# Side-chain chemistry at a minibinder's interface with HPr

A protein surface that mixes nonpolar side chains with charged ones poses an awkward problem: a binder must shield the greasy atoms from water without stranding a charge. The bacterial phosphocarrier protein HPr presented such a surface, with methionine, isoleucine and leucine lying among arginine, glutamate and lysines.

HPr sequence: MSISKNLTIRSSVGLHARPAAEFVKIAQEFNGEVTISYNDQEVDGKSMIGILKLGIKKDTSFDLTLNGENEDDYMLKFEELITKDD

Starting minibinder, 77 residues: DNLTIEEKLERLLKEHNFTLKEAIKFFEEQMEKAGPEKKAAYEDAILGLELARELGIFKSEKDEMELYLLGYINIEQ

Folding the sequences together gives this model.
Amino acid sequence: MSISKNLTIRSSVGLHARPAAEFVKIAQEFNGEVTISYNDQEVDGKSMIGILKLGIKKDTSFDLTLNGENEDDYMLKFEELITKDD
Amino acid sequence: DNLTIEEKLERLLKEHNFTLKEAIKFFEEQMEKAGPEKKAAYEDAILGLELARELGIFKSEKDEMELYLLGYINIEQ
């Protein structure tokens, strides 16, 4: 079973630049599938190109789905990154 | 403007057939022309690209080229 949450990014640059690269860093550590859903599009959360093409700006909400090992622990890691103010 | 980031990228690629070297040069040229506040944004984007390279995220030169162009689009939109 997968775990899904709706997250709102608080970084001034949105899910771009350093926040996007840091997201992919966590996703690479995760043993499983990472899926981002936004505007009826799904992308692989391990793909920086895919993430950037979504165009997720500051204070925008998206769905994050984790399907793998230690999903709860990794969801907390992603939440911390996504909700961090800069 | 109601174009998505992907549509803006596609438009840019249609206007010029970028190699990786050409995308880097284009990025640096835009950074050089930018005012002080946008230069800071360009520098932040470079840090993201450097982290992406350290992580081994690039699957090909095409991916890396597109990351440079996406960085530009994000700053100039």
């Amino acid at each position: 079973m997968s775990i899904s949450k709706n997250l709102t990014i608080r970084s001034s640059v949105g899910l771009h630049a350093r926040p996007a690269a840091e997201f992919v860093k966590i996703a690479q550590e995760f043993n499983g599938e990472v899926t981002i859903s936004y505007n009826d599009q799904e992308v692989d959360g391990k793909s920086m190109i895919g993430i950037l093409k979504l165009g997720i700006k500051k204070d925008t909400s998206f769905d994050l789905t984790l399907n793998g090992e230690n999903e709860d622990d990794y969801m907390l890691k992603f939440e911390e990154l996504i909700t961090k103010d800069d | 403007d109601n174009l998505t980031i992907e549509e803006k990228l596609e438009r840019l690629l249609k206007e010029h057939n970028f190699t990786l070297k050409e995308a880097i040069k284009f990025f640096e040229e835009q950074m050089e022309k930018a005012g002080p506040e946008k230069k800071a944004a360009y520098e932040d984007a470079i840090l993201g690209l450097e982290l992406a390279r350290e992580l081994g995220i690039f699957k090909s030169e095409k991916d890396e080229m597109e990351l440079y162009l996406l960085g530009y689009i994000n700053i100039e939109q």

All structures and binding effects described here came from computer prediction, and none was measured at the bench. Each design was compared with the parent sequence, meaning the best one up to that point, and mutations were carried forward only where stated. Target residues are labelled HPr; all others belong to the binder.

## Gly48Arg

Gly48Arg was predicted to impair binding severely. Gly48, in helix 3, had lain just within reach of HPr Ala17, Arg18, Ala21 and Met48, and with arginine there, no reliable complex emerged. Glycine has only a hydrogen for a side chain, so its faint contacts may have marked a close approach with no room to spare.

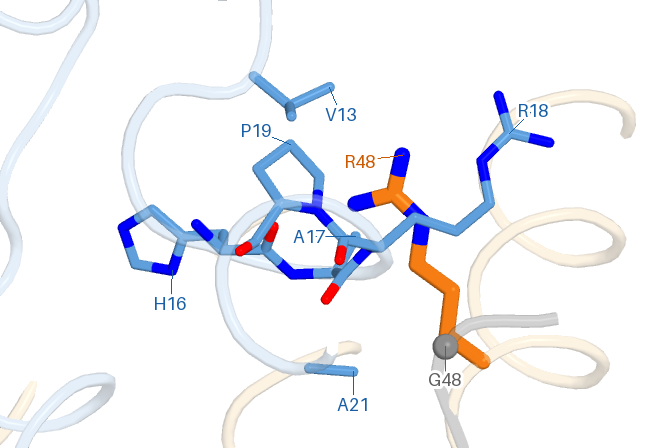
Gly48Arg laid onto the parent's pose, with the old residue gray, the new one orange, and HPr residues including Ala17, Arg18 and Ala21 blue. These views use one predicted model apiece and draw its polar contacts as dashes; the text follows the consensus of the predictions, so the two can differ.

## Leu55Val

Leu55Val was predicted to be tolerated, without benefit. Both side chains rested against HPr Lys25 from helix 3, suggesting that the shorter valine still supplied enough nonpolar surface.

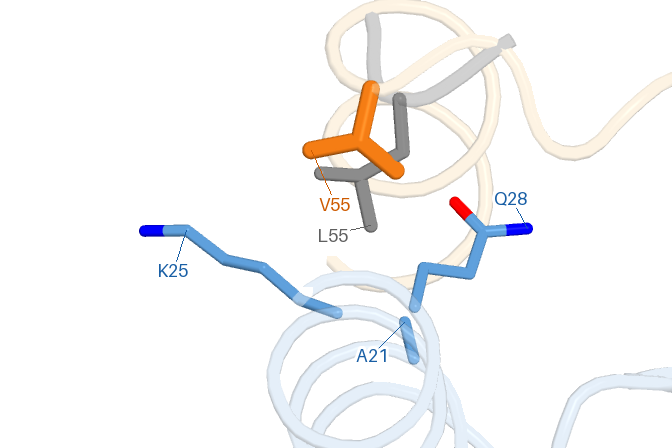
Leu55Val beside HPr Ala21, Lys25 and Gln28.

## Glu6Asp/Glu66Met

Glu6Asp/Glu66Met outperformed the start in silico and became the parent sequence. In helix 1, Asp6 kept glutamate's contact with HPr Lys53 and formed a salt bridge, a pairing of opposite charges, with it. In helix 4, Glu66 had grazed HPr Ile49 and Lys53, whereas Met66 grazed only the isoleucine, a natural neighbor for a nonpolar side chain. This design alone could not apportion the gain.

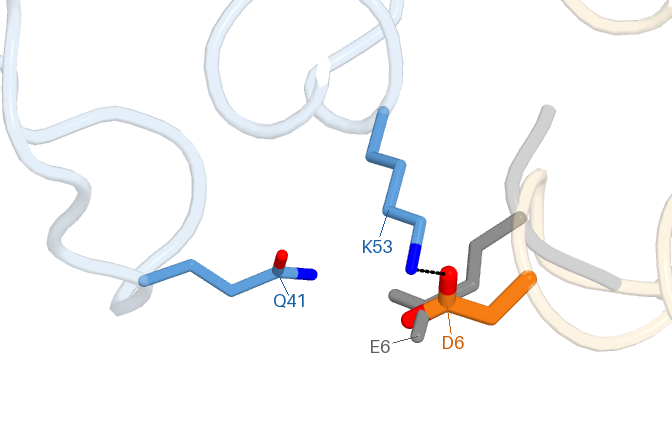
Glu6Asp with HPr Gln41 and Lys53.

## Ala45Phe/Gln77Tyr

Ala45Phe/Gln77Tyr left predicted binding about the same. Phe45, in helix 3, settled against HPr Ala17 and Leu52, where alanine had only brushed the former. At the C-terminus, tyrosine skimmed HPr Lys57 as glutamine had. Ile57 gained contact with HPr Ala21, but Asp44 lost a hydrogen bond to the HPr Arg18 backbone and Leu51 parted from HPr Glu22. Gains and losses may have cancelled.

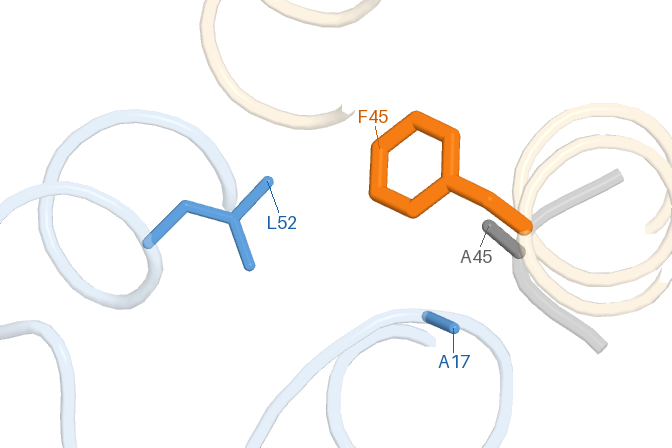
Ala45Phe next to HPr Ala17 and Leu52.

## Leu47Trp/Gly48Val

The calculation strongly disfavored Leu47Trp/Gly48Val. Both helix 3 residues had touched the target lightly around HPr Arg18, and the mutant could not be placed with confidence. Crowding at position 48 would fit the arginine result, although the bulky tryptophan could also have contributed.

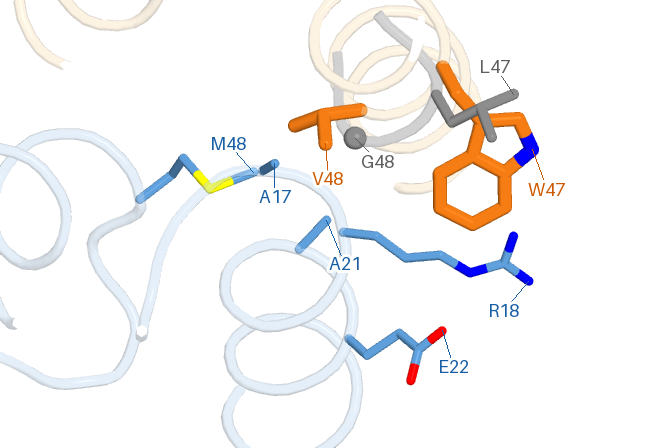
Leu47Trp/Gly48Val with HPr Ala17, Arg18, Ala21, Glu22 and Met48.

## Glu50Lys

Glu50Lys was neutral in silico. Neither side chain made a lasting contact with HPr from this helix 3 position, which probably explained why even a charge reversal mattered so little.

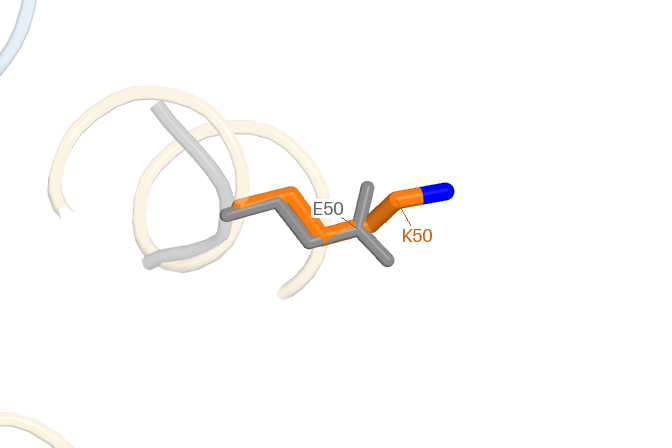
Glu50Lys, with no HPr residue near enough to be drawn.

## Leu67Ala

Leu67Ala was predicted to improve binding and was carried forward. Leucine in helix 4 had pressed against HPr Met48 and Ile49, while alanine scarcely reached HPr Ile49 and Leu52. Asp44 exchanged its hydrogen bond to the HPr Arg18 backbone for a salt bridge with that residue, and packing was lost between Asp6 and HPr Lys53 and between Leu51 and HPr Glu22. These contacts did not readily explain the gain; perhaps the smaller residue let the helix sit more comfortably.

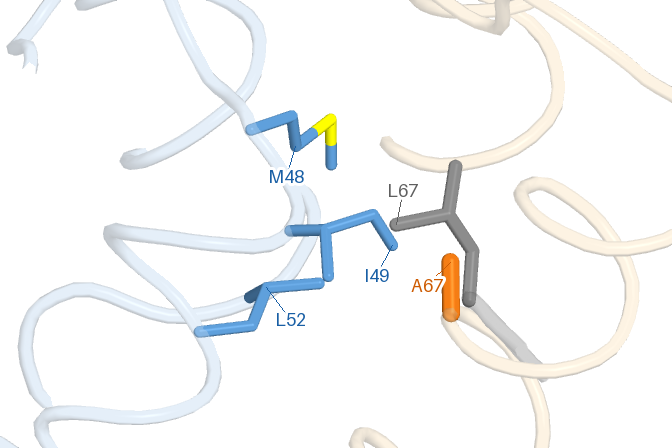
Leu67Ala opposite HPr Met48, Ile49 and Leu52.

## Leu70Val

Leu70Val roughly matched the parent sequence in silico. From helix 4, valine still met HPr Leu52 and Lys53 but no longer HPr Ile49. Among other shifts, Asn74 moved its hydrogen bond from HPr His16 to the HPr Leu52 backbone. A smaller hydrophobic residue apparently sufficed.

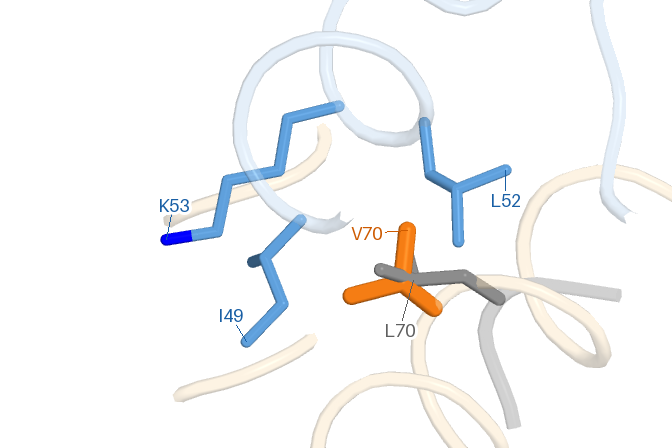
Leu70Val with HPr Ile49, Leu52 and Lys53.

## Ala41Met

The calculation was indifferent to Ala41Met. Alanine in helix 3 had made glancing contact with HPr Val13, and methionine found no steady partner. The salt bridge from Asp44 to HPr Arg18 also vanished, hinting that it was dispensable.

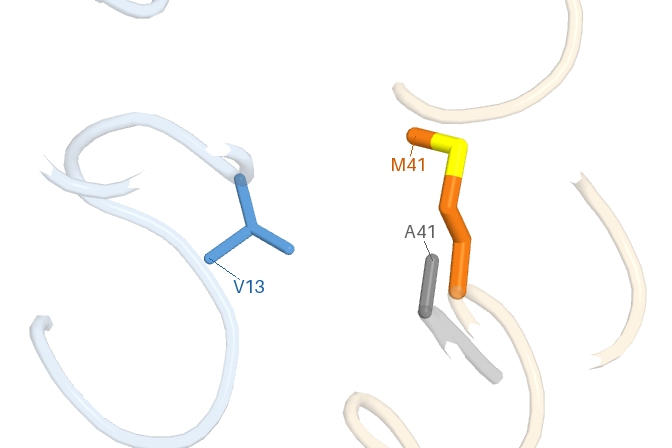
Ala41Met and HPr Val13.

## Leu51Ser/Ala67Leu

Leu51Ser/Ala67Leu was expected to be a much weaker binder. Leu51, in helix 3, had covered HPr Ala21, which the small, polar serine hardly reached. Leu67 regained HPr Met48 and Ile49, and Asp6 again leaned on HPr Lys53. Undoing the favorable Leu67Ala probably cost something, and lost nonpolar contact at position 51 may have added to it.

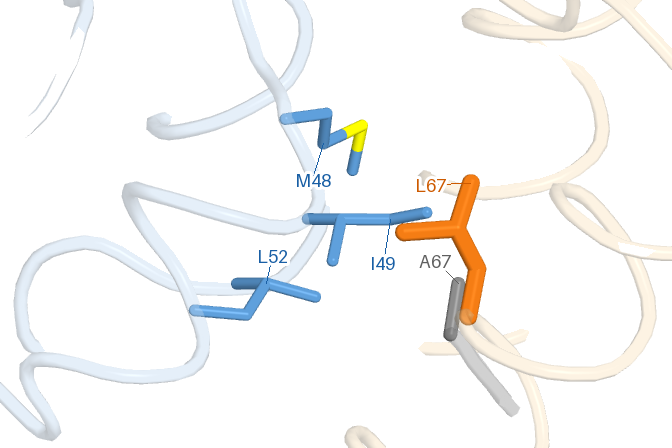
Ala67Leu facing HPr Met48, Ile49 and Leu52.

## Ala41Gly/Leu70Asp

Ala41Gly/Leu70Asp was predicted to be highly damaging. Asp70 kept contact with HPr Leu52 and hydrogen-bonded to HPr His16, but gave up leucine's packing against HPr Ile49 and Lys53. Ile5 also lost that lysine, and Gly41 had no steady contact. Stripping water from a carboxylate beside nonpolar groups is costly, making Asp70 a plausible cause, though glycine could also have destabilized helix 3.

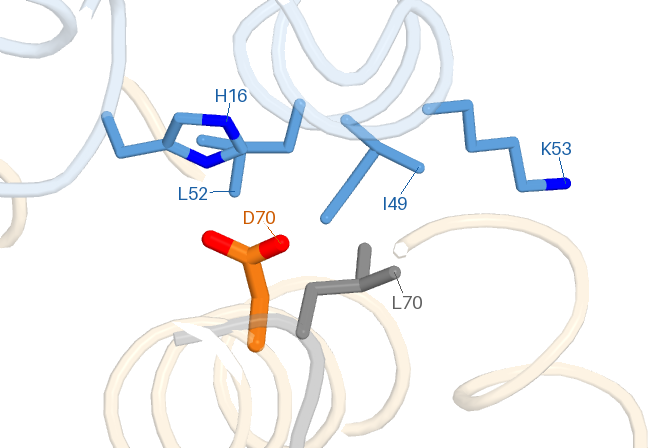
Leu70Asp among HPr His16, Ile49, Leu52 and Lys53.

## Asp44Pro/Gln77Arg

Asp44Pro/Gln77Arg was favored by the calculation, and both mutations entered the parent sequence. Pro44, in helix 3, traded the salt bridge with HPr Arg18 for nonpolar contact with HPr Val13. Gln77 had rested on HPr Lys57; Arg77 instead lay against HPr Gly55 and hydrogen-bonded to its backbone, despite the lysine's like charge nearby.

Asp6, Leu51 and Leu55 also gained packing against HPr Lys53, Arg18 and Ala21, respectively. A closer overall fit may have outweighed the less favorable charges, but neither mutation could be credited alone.

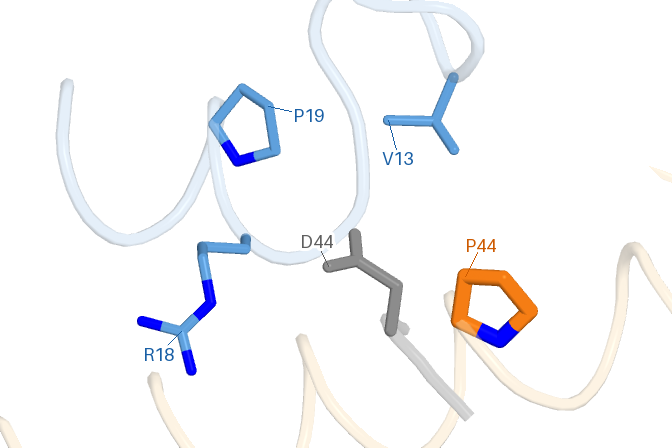
Asp44Pro near HPr Val13, Arg18 and Pro19.

## Asn74Ser

Asn74Ser underperformed in silico. Asparagine in helix 4 had both contacted HPr His16 and hydrogen-bonded to the HPr Leu52 backbone. Serine only grazed the histidine, and although also polar, it was probably too short to do both jobs.

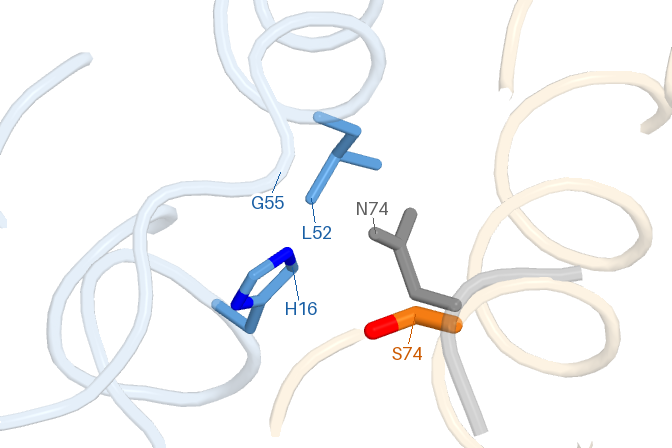
Asn74Ser with HPr His16, Leu52 and Gly55.

## Ala45Ile/Asp63Thr

Ala45Ile/Asp63Thr was predicted to impair binding greatly. Ala45 had sat lightly against HPr Ala17, and Asp63, in helix 4, against HPr Ile49; the mutant yielded no trustworthy binding arrangement. Bulk alone was an unlikely reason, since phenylalanine had been accommodated at position 45. Both new residues branch at the beta carbon, which can strain a helix, but their effects were not separated.

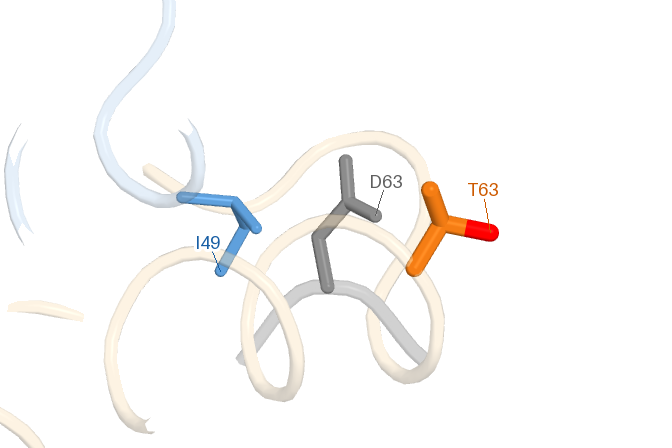
Asp63Thr laid onto the parent's pose beside HPr Ile49.

## Leu51Glu

Leu51Glu was expected to give a weaker binder. Leucine had spanned HPr Arg18 and Ala21. Glutamate formed a salt bridge with the arginine, but lost the alanine and approached the like charge of HPr Glu22, while Asn74 switched its hydrogen bond from HPr Leu52 to HPr His16. Together with the serine design, this suggested a preference for nonpolar bulk at position 51.

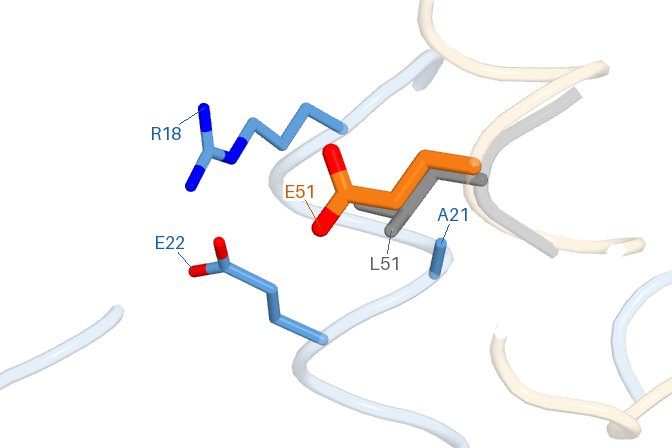
Leu51Glu alongside HPr Arg18, Ala21 and Glu22.

## Asp6Glu

The reversion Asp6Glu was disfavored by the calculation. Both acids packed against HPr Lys53 and formed a salt bridge with it, so local contacts did not explain the difference. Elsewhere, hydrogen bonds disappeared between the Ile57 backbone and HPr Gln28 and between Asn74 and the HPr Leu52 backbone, so the extra methylene may have shifted the binder. This single mutation supported a contribution from Asp6 to the earlier Glu6Asp/Glu66Met gain.

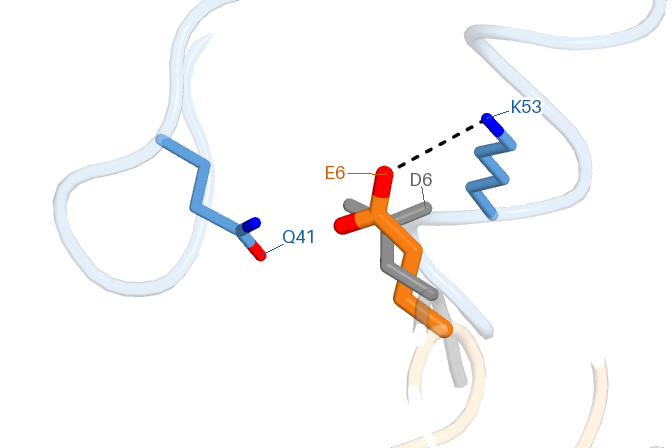
Asp6Glu with HPr Gln41 and Lys53.

## Arg77Glu

Arg77Glu was predicted to be damaging. Glutamate lost arginine's hold on HPr Gly55 and only brushed HPr Lys57, despite their opposite charges. Asn74 also lost its bond to the HPr Leu52 backbone. Arginine's reach and ability to donate hydrogen bonds apparently mattered more than charge matching.

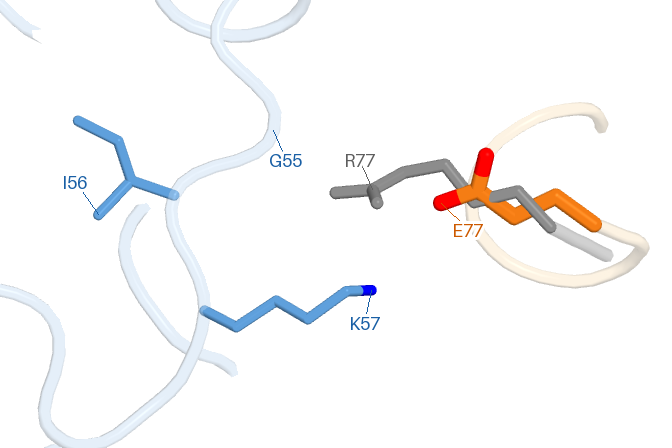
Arg77Glu beside HPr Gly55, Ile56 and Lys57.

## Gly48Leu/Asn74Leu

Gly48Leu/Asn74Leu underperformed by a wide margin in silico, and no credible complex was obtained. Leu48 probably crowded HPr Ala17, Arg18 and Ala21, while Leu74 could not supply asparagine's hydrogen bond to the HPr Leu52 backbone. Either or both could have been responsible.

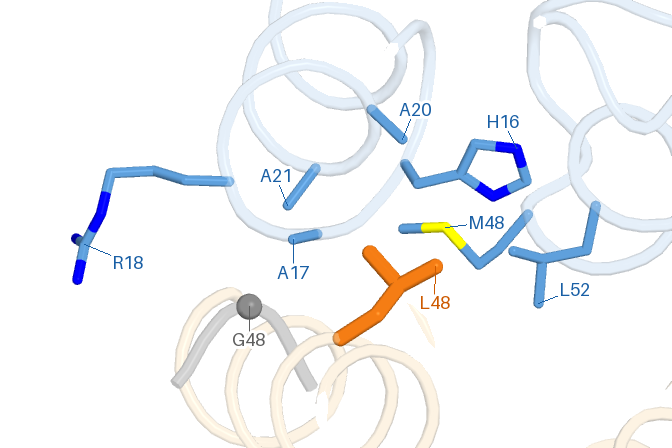
Gly48Leu with HPr residues including Ala17, Arg18, Ala21 and Met48.

## The resulting sequence

The best design carried Glu6Asp/Asp44Pro/Glu66Met/Leu67Ala/Gln77Arg. It far outperformed the start in silico, and its interface was predicted with confidence.

Final sequence: DNLTIDEKLERLLKEHNFTLKEAIKFFEEQMEKAGPEKKAAYEPAILGLELARELGIFKSEKDEMMAYLLGYINIER

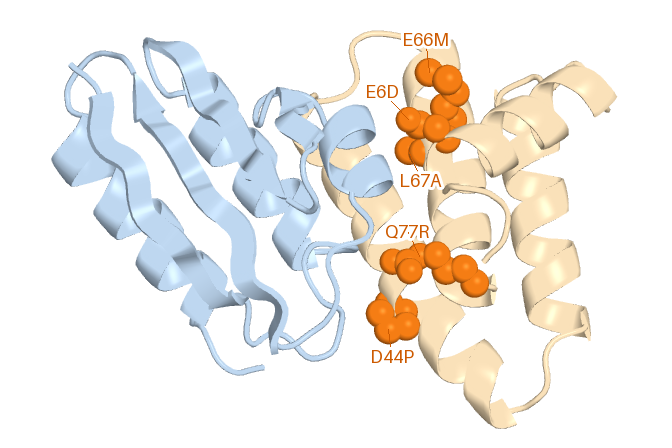
The whole final complex, with HPr pale blue, the binder pale orange, and side chains that differ from the start as orange spheres.

## What HPr wants from a binder

The predictions favored a largely nonpolar center. Leu51, Leu55, Ile57 and Phe58 together covered HPr Ala21, Val24, Lys25 and Met48, while Asp63, Met66 and Leu70 gathered around HPr Ile49. Valine served about as well as leucine at 55 or 70. Small residues mattered too: alanine was preferred to leucine at 67, and every design that replaced Gly48 fared far worse.

Around that center, the predictions favored polar side chains of particular lengths: aspartate at 6 for HPr Lys53, asparagine at 74 for HPr His16 and the HPr Leu52 backbone, and arginine at 77 for the HPr Gly55 backbone. Pro44 against HPr Val13 was favored in company with Arg77.

The calculations argued against bulk at 48, glutamate at 6, 51 or 77, and serine at 74. Less certainly, because the mutations came in pairs, they also argued against serine at 51, aspartate at 70, and beta-branched residues at 45 and 63.